Fitting an antibody Fv to a helix-turn-helix regulator

Alanines and leucines on a helical surface offer few polar handles, and the charged residues around them are flexible and well hydrated. A binder has to cover the nonpolar parts without burying a charge unpaired. That is the problem posed by this site on a helix-turn-helix transcriptional regulator from Pyramidobacter piscolens. The structures and binding effects described here all come from computation, and experiments might show something different.

Target sequence: MLEAKRVFSLRLRKARQAAGMTQRETAEALNMGVRHYQDLEAGRTLSSVGGIMSIADLFDLSTDYLLGRTNHI

Starting Fv: VH: QVQLQQSGPELVKPGVSVKISCKASGYTFTSYVMYWVKQRPGQGLEWIGWIFPDDGLTKYNEKFKGKATLTADTSSSTASMQLSSLTSEDSAVYFCARLGEYGLDYWGQGTSVTVSS VL: DIVLTQSPASLAVSLGQRATISCRASESNRFDEYYGANWYQQKPGQPPKLLIYRGSNLQSGIPARFSGSGSRTDFTLTINPVEADDVATYYCQQFVGTTATFGSGTKLEIK

The two are predicted to dock like this:
Amino acid sequence: MLEAKRVFSLRLRKARQAAGMTQRETAEALNMGVRHYQDLEAGRTLSSVGGIMSIADLFDLSTDYLLGRTNHI
Amino acid sequence: QVQLQQSGPELVKPGVSVKISCKASGYTFTSYVMYWVKQRPGQGLEWIGWIFPDDGLTKYNEKFKGKATLTADTSSSTASMQLSSLTSEDSAVYFCARLGEYGLDYWGQGTSVTVSS
Amino acid sequence: DIVLTQSPASLAVSLGQRATISCRASESNRFDEYYGANWYQQKPGQPPKLLIYRGSNLQSGIPARFSGSGSRTDFTLTINPVEADDVATYYCQQFVGTTATFGSGTKLEIK
């Protein structure tokens, strides 16, 4: 649970960086506030199921990867 | 000044492997993604893959899986790409490029690879 | 797989005139409004140089006569006025998810 949150926040940050996006741009694409997005990347809060699915769609990544169930990006 | 210095040109026979290096200076090497791009003579740009130098995380264009292998050495601030089982299709100029905040803002000078029979 | 198709493939423009280069993505999704397109200039024997990022943002050090517009799947680079130093090949590029694709390229010449 804490490990899944830590893996998610790290993988979210790396996906954003690889996509060439700022935190502000990503928050806008996901229709959320920049502060809320920053909390997700910092591991201070969890995303909803819908939020995880939107992140997966934005970055063309599997939810299994984002949640740490696989290491294959 | 940010600089990416690539290794020199390679003239090789089919079937061998070659390793291209890209030495970074003027910035924190581990803070930026490194991209690799192929350009055949008289043709466009093709993304090969990227690497995070800090932990070695990579992603490859499907076309280059099995062909290209990306590595990074943080002690020397050097990213490298190995191309295996070379054919004439691999004759090209290869670039490393740093992914800055918004785009590929700094590029190496390019490394020419020529595969001759 | 997203393919970026540029048009025209080559273009000849008189000094002082406007050059317009188009880039079209082959696929769309609900996030394509946010991907934008980057534009690069490449002169013979040189690496590409970033001109425009995320659709319309001018990279530091690039003259204001370069501009980008468009959104989603249709993007445009405009050079106005064209100068002799602008002879080059121009590429659009898009980040889609954590992947990148480059356009087919447009060669600009002075007529």

Numbering is sequential along each chain. Antibody residues are marked VH or VL, and all others belong to the target. VH mainly faces the helix carrying Lys14 and Ala18, while VL spans the helices carrying Glu25 and Ala29, and Asp57 and Leu58. Each mutant is made from, and compared with, the parent sequence, meaning the best design so far.

1. With VH Y102E/VL R30K, predicted affinity falls sharply. In the parent, VH Tyr102 of CDR-H3 rests against Thr22, and VL Arg30 of CDR-L1 forms a salt bridge with Asp57. Glutamate brings negative charge near Glu25, and lysine lacks arginine's broad hydrogen-bonding group. Either could matter, but the mutant has no reliable pose and the swaps cannot be separated.

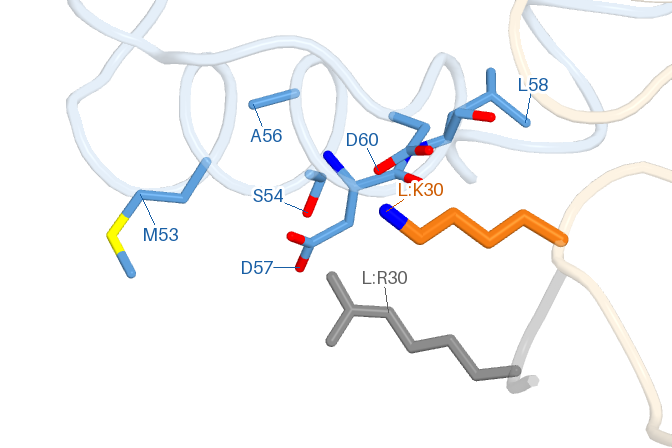
VL R30K, laid onto the parent's pose near Ser54, Asp57 and Leu58, with the old side chain gray, the new one orange and target residues blue. Throughout, dashed lines are the polar contacts of just the one model drawn; the text follows the consensus of the predictions, so the two can differ.

2. VL F31Y/T98S is a far poorer predicted binder. VL Phe31 of CDR-L1 lies against Ala29, Asp57 and Leu58, while VL Thr98 of CDR-L3 touches Ala15 and Ala18 and makes a backbone hydrogen bond with Phe59. Adding a hydroxyl and removing a methyl both make nonpolar contacts more polar, though without a trustworthy model neither can be singled out.

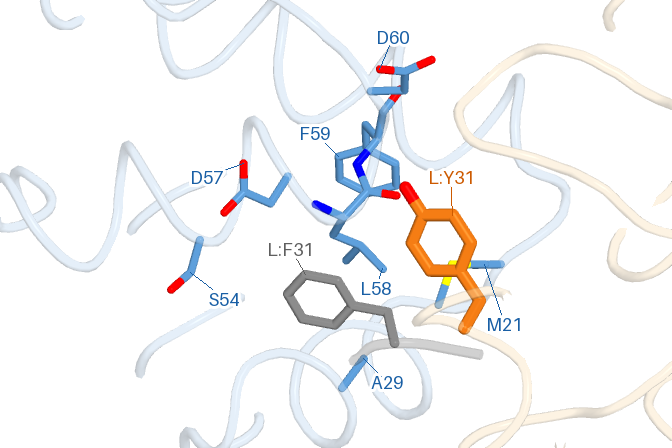
VL F31Y, laid onto the parent's pose near Ala29, Asp57 and Leu58.

3. VH L99R/VL R30S scores far below the parent sequence. In CDR-H3, VH Leu99 covers Ala18, whereas the arginine contacts Ala19 and hydrogen-bonds to its backbone. VL Ser30 gives up the Asp57 salt bridge. Nearby contacts rearrange too, and VH Tyr35 loses its hydrogen bond to the Ala18 backbone. Both the disturbed alanine patch and the missing ion pair are plausible costs.

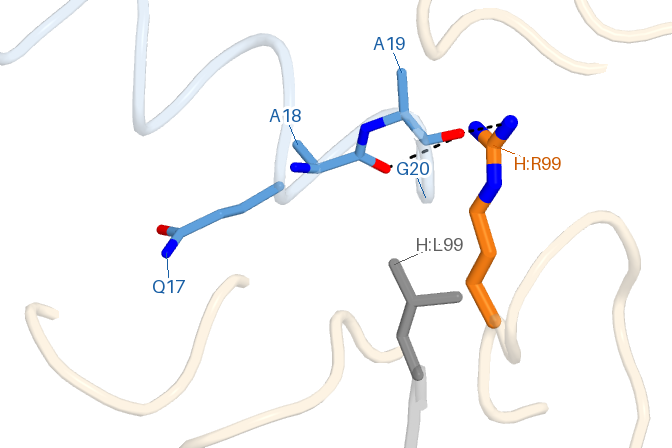
VH L99R beside Gln17, Ala18, Ala19 and Gly20.

4. VL G36K is predicted to boost binding and becomes the parent sequence. Neither glycine nor lysine at this CDR-L1 position holds a steady contact with the target, so the interface offers no direct explanation. Replacing a flexible glycine may help settle the loop that carries VL Phe31, Tyr34 and Tyr35.

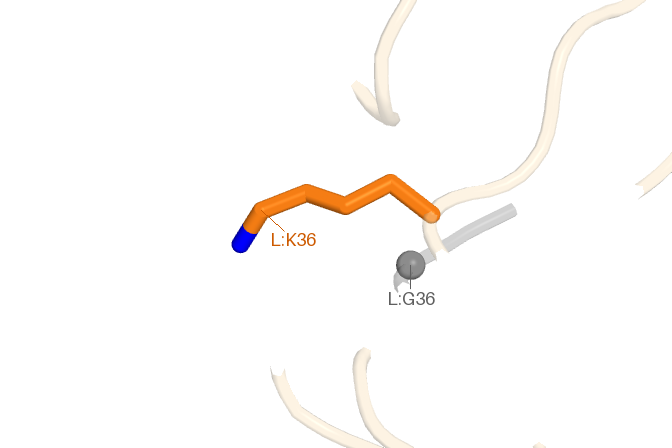
VL G36K, with no target residue close enough to be drawn.

5. Predicted affinity falls steeply with VL Y34N, and the parent stays. The CDR-L1 tyrosine lies across Glu28 and Ala29, where a flat ring can cover a methyl group and the aliphatic stem of a glutamate. Asparagine is probably too short and polar to do that, and the mutant finds no dependable binding position.

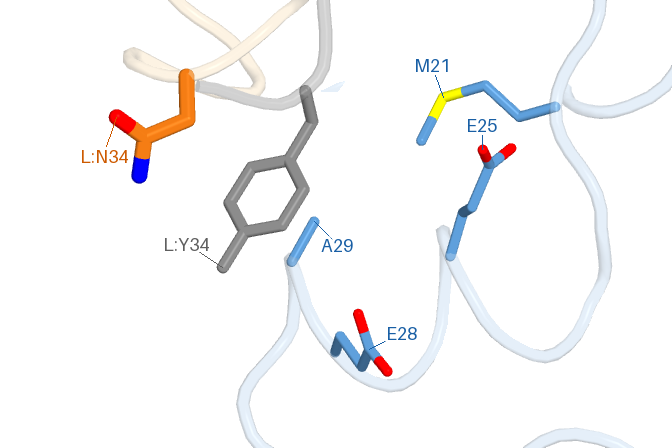
VL Y34N, laid onto the parent's pose near Glu25, Glu28 and Ala29.

6. VL F31L is predicted to diminish binding greatly. Leucine keeps the hydrophobic character of the phenylalanine that meets Ala29, Asp57 and Leu58, yet the complex can no longer be modelled with confidence. This lone swap suggests that the patch needs the ring's size and flat shape as well as its hydrophobicity.

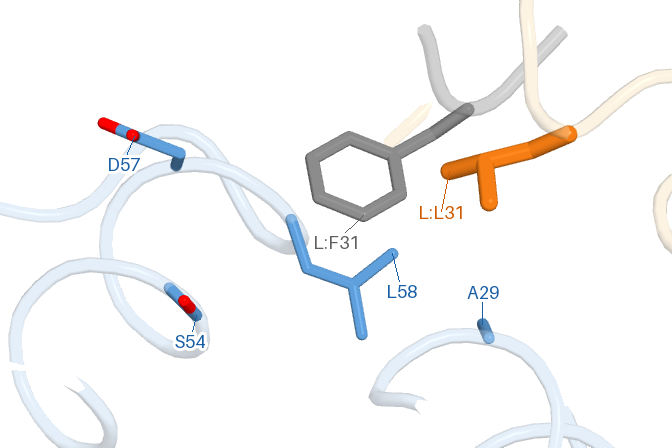
VL F31L near Ala29, Ser54, Asp57 and Leu58.

7. VH Y102R scores about level with the parent sequence and is not kept. The tyrosine's contact with Thr22 disappears, and arginine finds no lasting partner, even with Glu25 nearby. The aromatic ring at this CDR-H3 position therefore seems to contribute little.

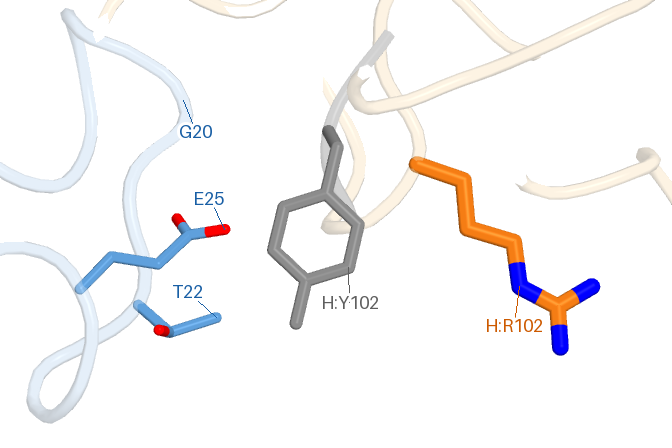
VH Y102R near Gly20, Thr22 and Glu25.

8. VL F31E makes a much poorer predicted binder. It removes the ring from Ala29 and Leu58 and would put a carboxylate beside Asp57. Lost packing and charge repulsion are both likely penalties, although the modelled pose is too uncertain to show them.

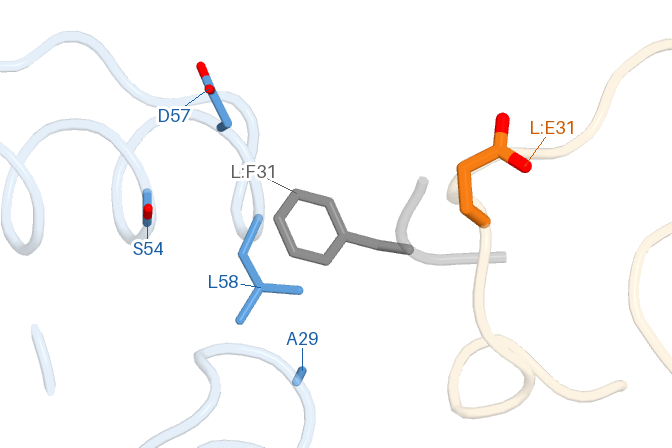
VL F31E, laid onto the parent's pose near Ala29, Asp57 and Leu58.

9. Predicted affinity rises with VH Y102L/VL D32S, and both swaps pass into the parent sequence. VH Leu102 keeps the contact with Thr22 and also reaches Met21, a suitable neighbor for an aliphatic side chain. Elsewhere, VH Leu57 picks up Ile73. VL position 32 in CDR-L1 has no steady contact as aspartate or serine, but shedding a negative charge may help a loop that faces Glu28 and Asp57. The gain could come from either swap.

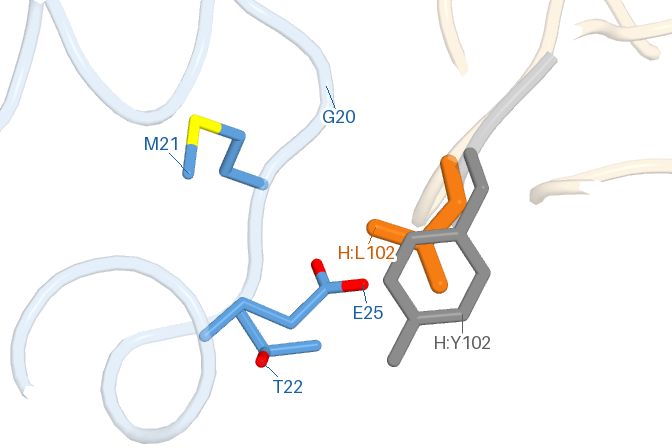
VH Y102L beside Gly20, Met21, Thr22 and Glu25.

10. VH W50E/VL F31N scores far below the parent. VH Trp50 of CDR-H2 covers Ala18 and Ile73, and VL Phe31 covers the patch around Leu58. Both rings give way to smaller polar groups, and no credible pose remains. Since other swaps of VL Phe31 are very costly alone, this mutant cannot tell us how much the tryptophan matters.

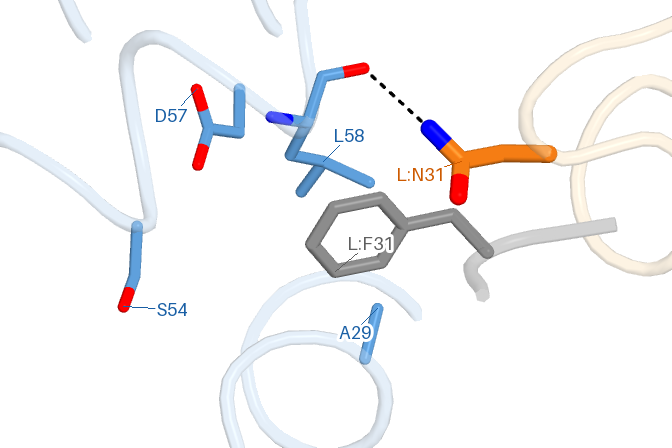
VL F31N near Ala29, Ser54, Asp57 and Leu58.

11. VH L57N is predicted to diminish binding, so leucine stays. That CDR-H2 residue leans against Lys14 and Ile73, whereas asparagine only grazes Arg11, Tyr65 and Asn71. VH Val33 gains a contact with Ala18 and VL Thr98 a hydrogen bond to the Phe59 backbone, but these apparently do not make up for the lost nonpolar packing.

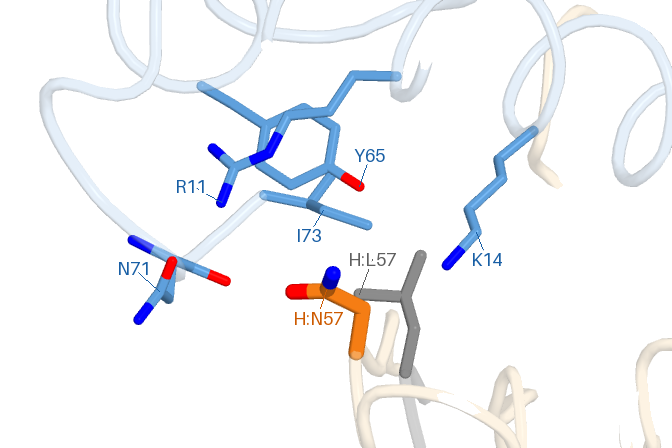
VH L57N among Arg11, Lys14, Tyr65, Asn71 and Ile73.

12. VH D105F is a better predicted binder and takes over as the parent sequence. Neither residue at this position, at the base of CDR-H3, makes a stable target contact. VH Leu57 even loses Ile73, and VL Thr98 loses Ala18 and its backbone-to-backbone bond with Phe59. The contacts do not explain the gain, which may reflect loop shape or the removal of a negative charge.

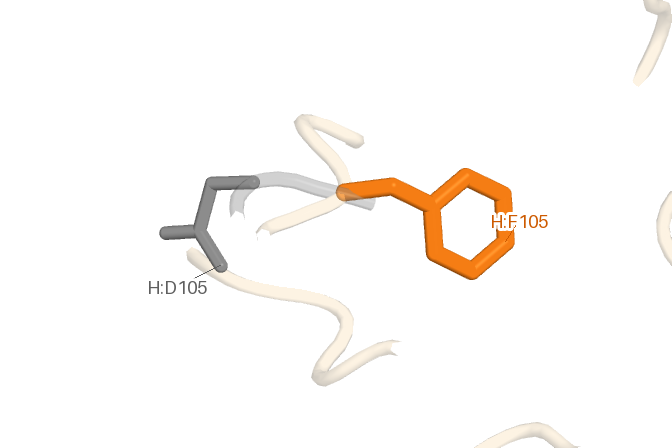
VH D105F, with no target residue near enough to be drawn.

13. With VH F52S, predicted affinity falls a long way. The CDR-H2 phenylalanine spans Lys14, Gln17 and Ala18 along one helix face. Serine still touches Lys14 and adds a hydrogen bond to it, but no longer reaches the other two. An exposed hydrogen bond, competing with water, seems a poor trade for that coverage, even with new packing elsewhere.

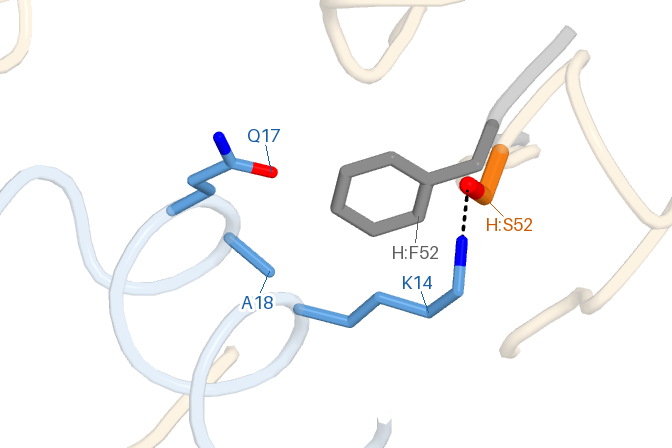
VH F52S beside Lys14, Gln17 and Ala18.

14. VH S31G/F52W scores below the parent sequence and is set aside. VH position 31 in CDR-H1 only brushes Gln17, as either serine or glycine. VH Trp52 keeps Lys14 and Gln17 but misses Ala18, and VH Leu57 shifts from Lys14 to Tyr65. The larger ring may fit less neatly, though the glycine could also contribute.

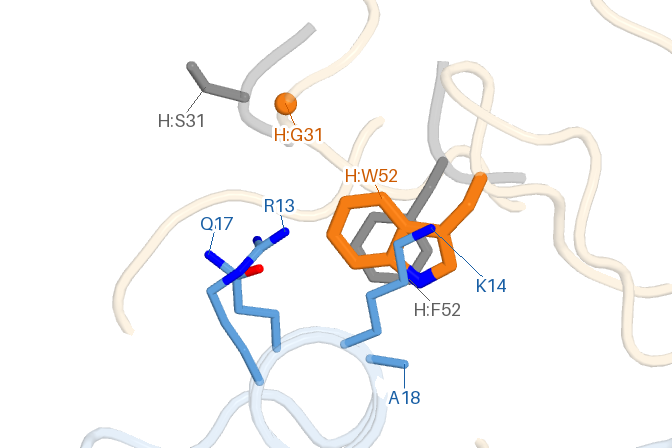
VH S31G/F52W near Arg13, Lys14, Gln17 and Ala18.

15. VL K36P leaves predicted affinity essentially unchanged, and lysine is retained. In the current parent the lysine just skims Glu25. Proline contacts Met21 instead, while VL Arg54 and Phe95 gain contacts at Gly20, to no net benefit. A positive charge thus seems unnecessary here, which fits the idea that leaving glycine behind is what helps.

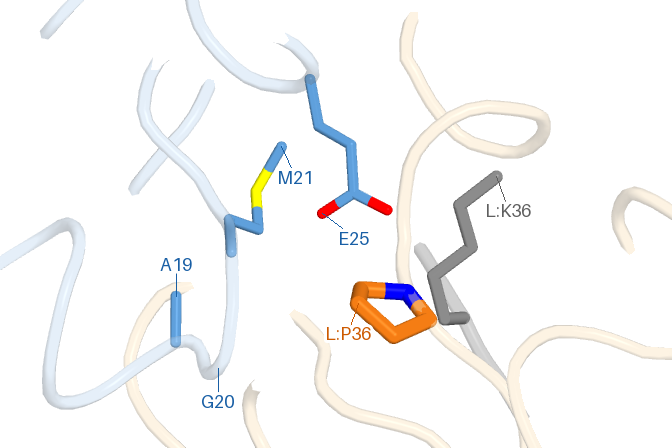
VL K36P near Ala19, Gly20, Met21 and Glu25.

The best design is the mutant from step 12, carrying VH Y102L/D105F and VL D32S/G36K. It is a far better predicted binder than the starting Fv, and its interface is modelled with confidence.

Final Fv: VH: QVQLQQSGPELVKPGVSVKISCKASGYTFTSYVMYWVKQRPGQGLEWIGWIFPDDGLTKYNEKFKGKATLTADTSSSTASMQLSSLTSEDSAVYFCARLGELGLFYWGQGTSVTVSS VL: DIVLTQSPASLAVSLGQRATISCRASESNRFSEYYKANWYQQKPGQPPKLLIYRGSNLQSGIPARFSGSGSRTDFTLTINPVEADDVATYYCQQFVGTTATFGSGTKLEIK

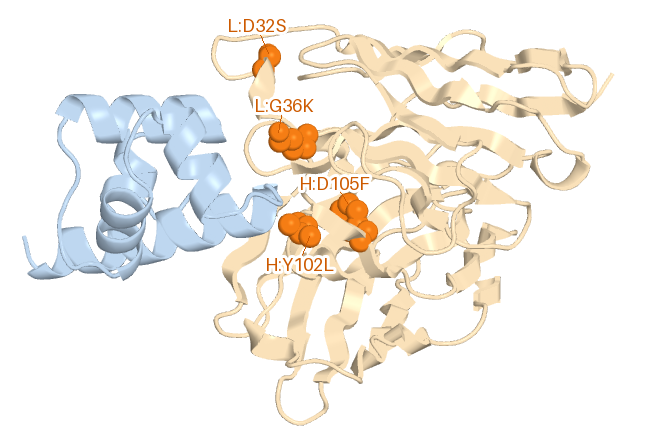
The whole final complex, with the target pale blue, the binder pale orange and side chains that differ from the start shown as orange spheres.

The predictions favor aromatic rings over this target's nonpolar helical patches. The clearest cases are phenylalanine at VL 31 against Ala29 and Leu58, tyrosine at VL 34 across Glu28 and Ala29, and phenylalanine at VH 52 along Lys14, Gln17 and Ala18. Leucine at VH 57 is preferred to asparagine beside Lys14. VH Trp50 and Leu99 and VL Phe95 and Thr98 complete the cover of Ala15, Ala18 and Ala19, though none is tested alone.

Around this core, the model pairs VH Asp54 and Asp55 with Lys14, VL Arg30 with Asp57, and VL Arg54 with Glu25, while VH Tyr35 and VL Tyr35 hydrogen-bond to the target backbone. These are worth preserving, although their individual contributions are not isolated.

The predicted gains come from the margins: a non-glycine residue at VL 36, phenylalanine at VH 105, and leucine at VH 102 together with serine at VL 32. None of these is a steady contact in the final model, so their benefit may be indirect. The changes to avoid are shrinking the central rings, making the packing residues polar, and placing an acid beside Asp57.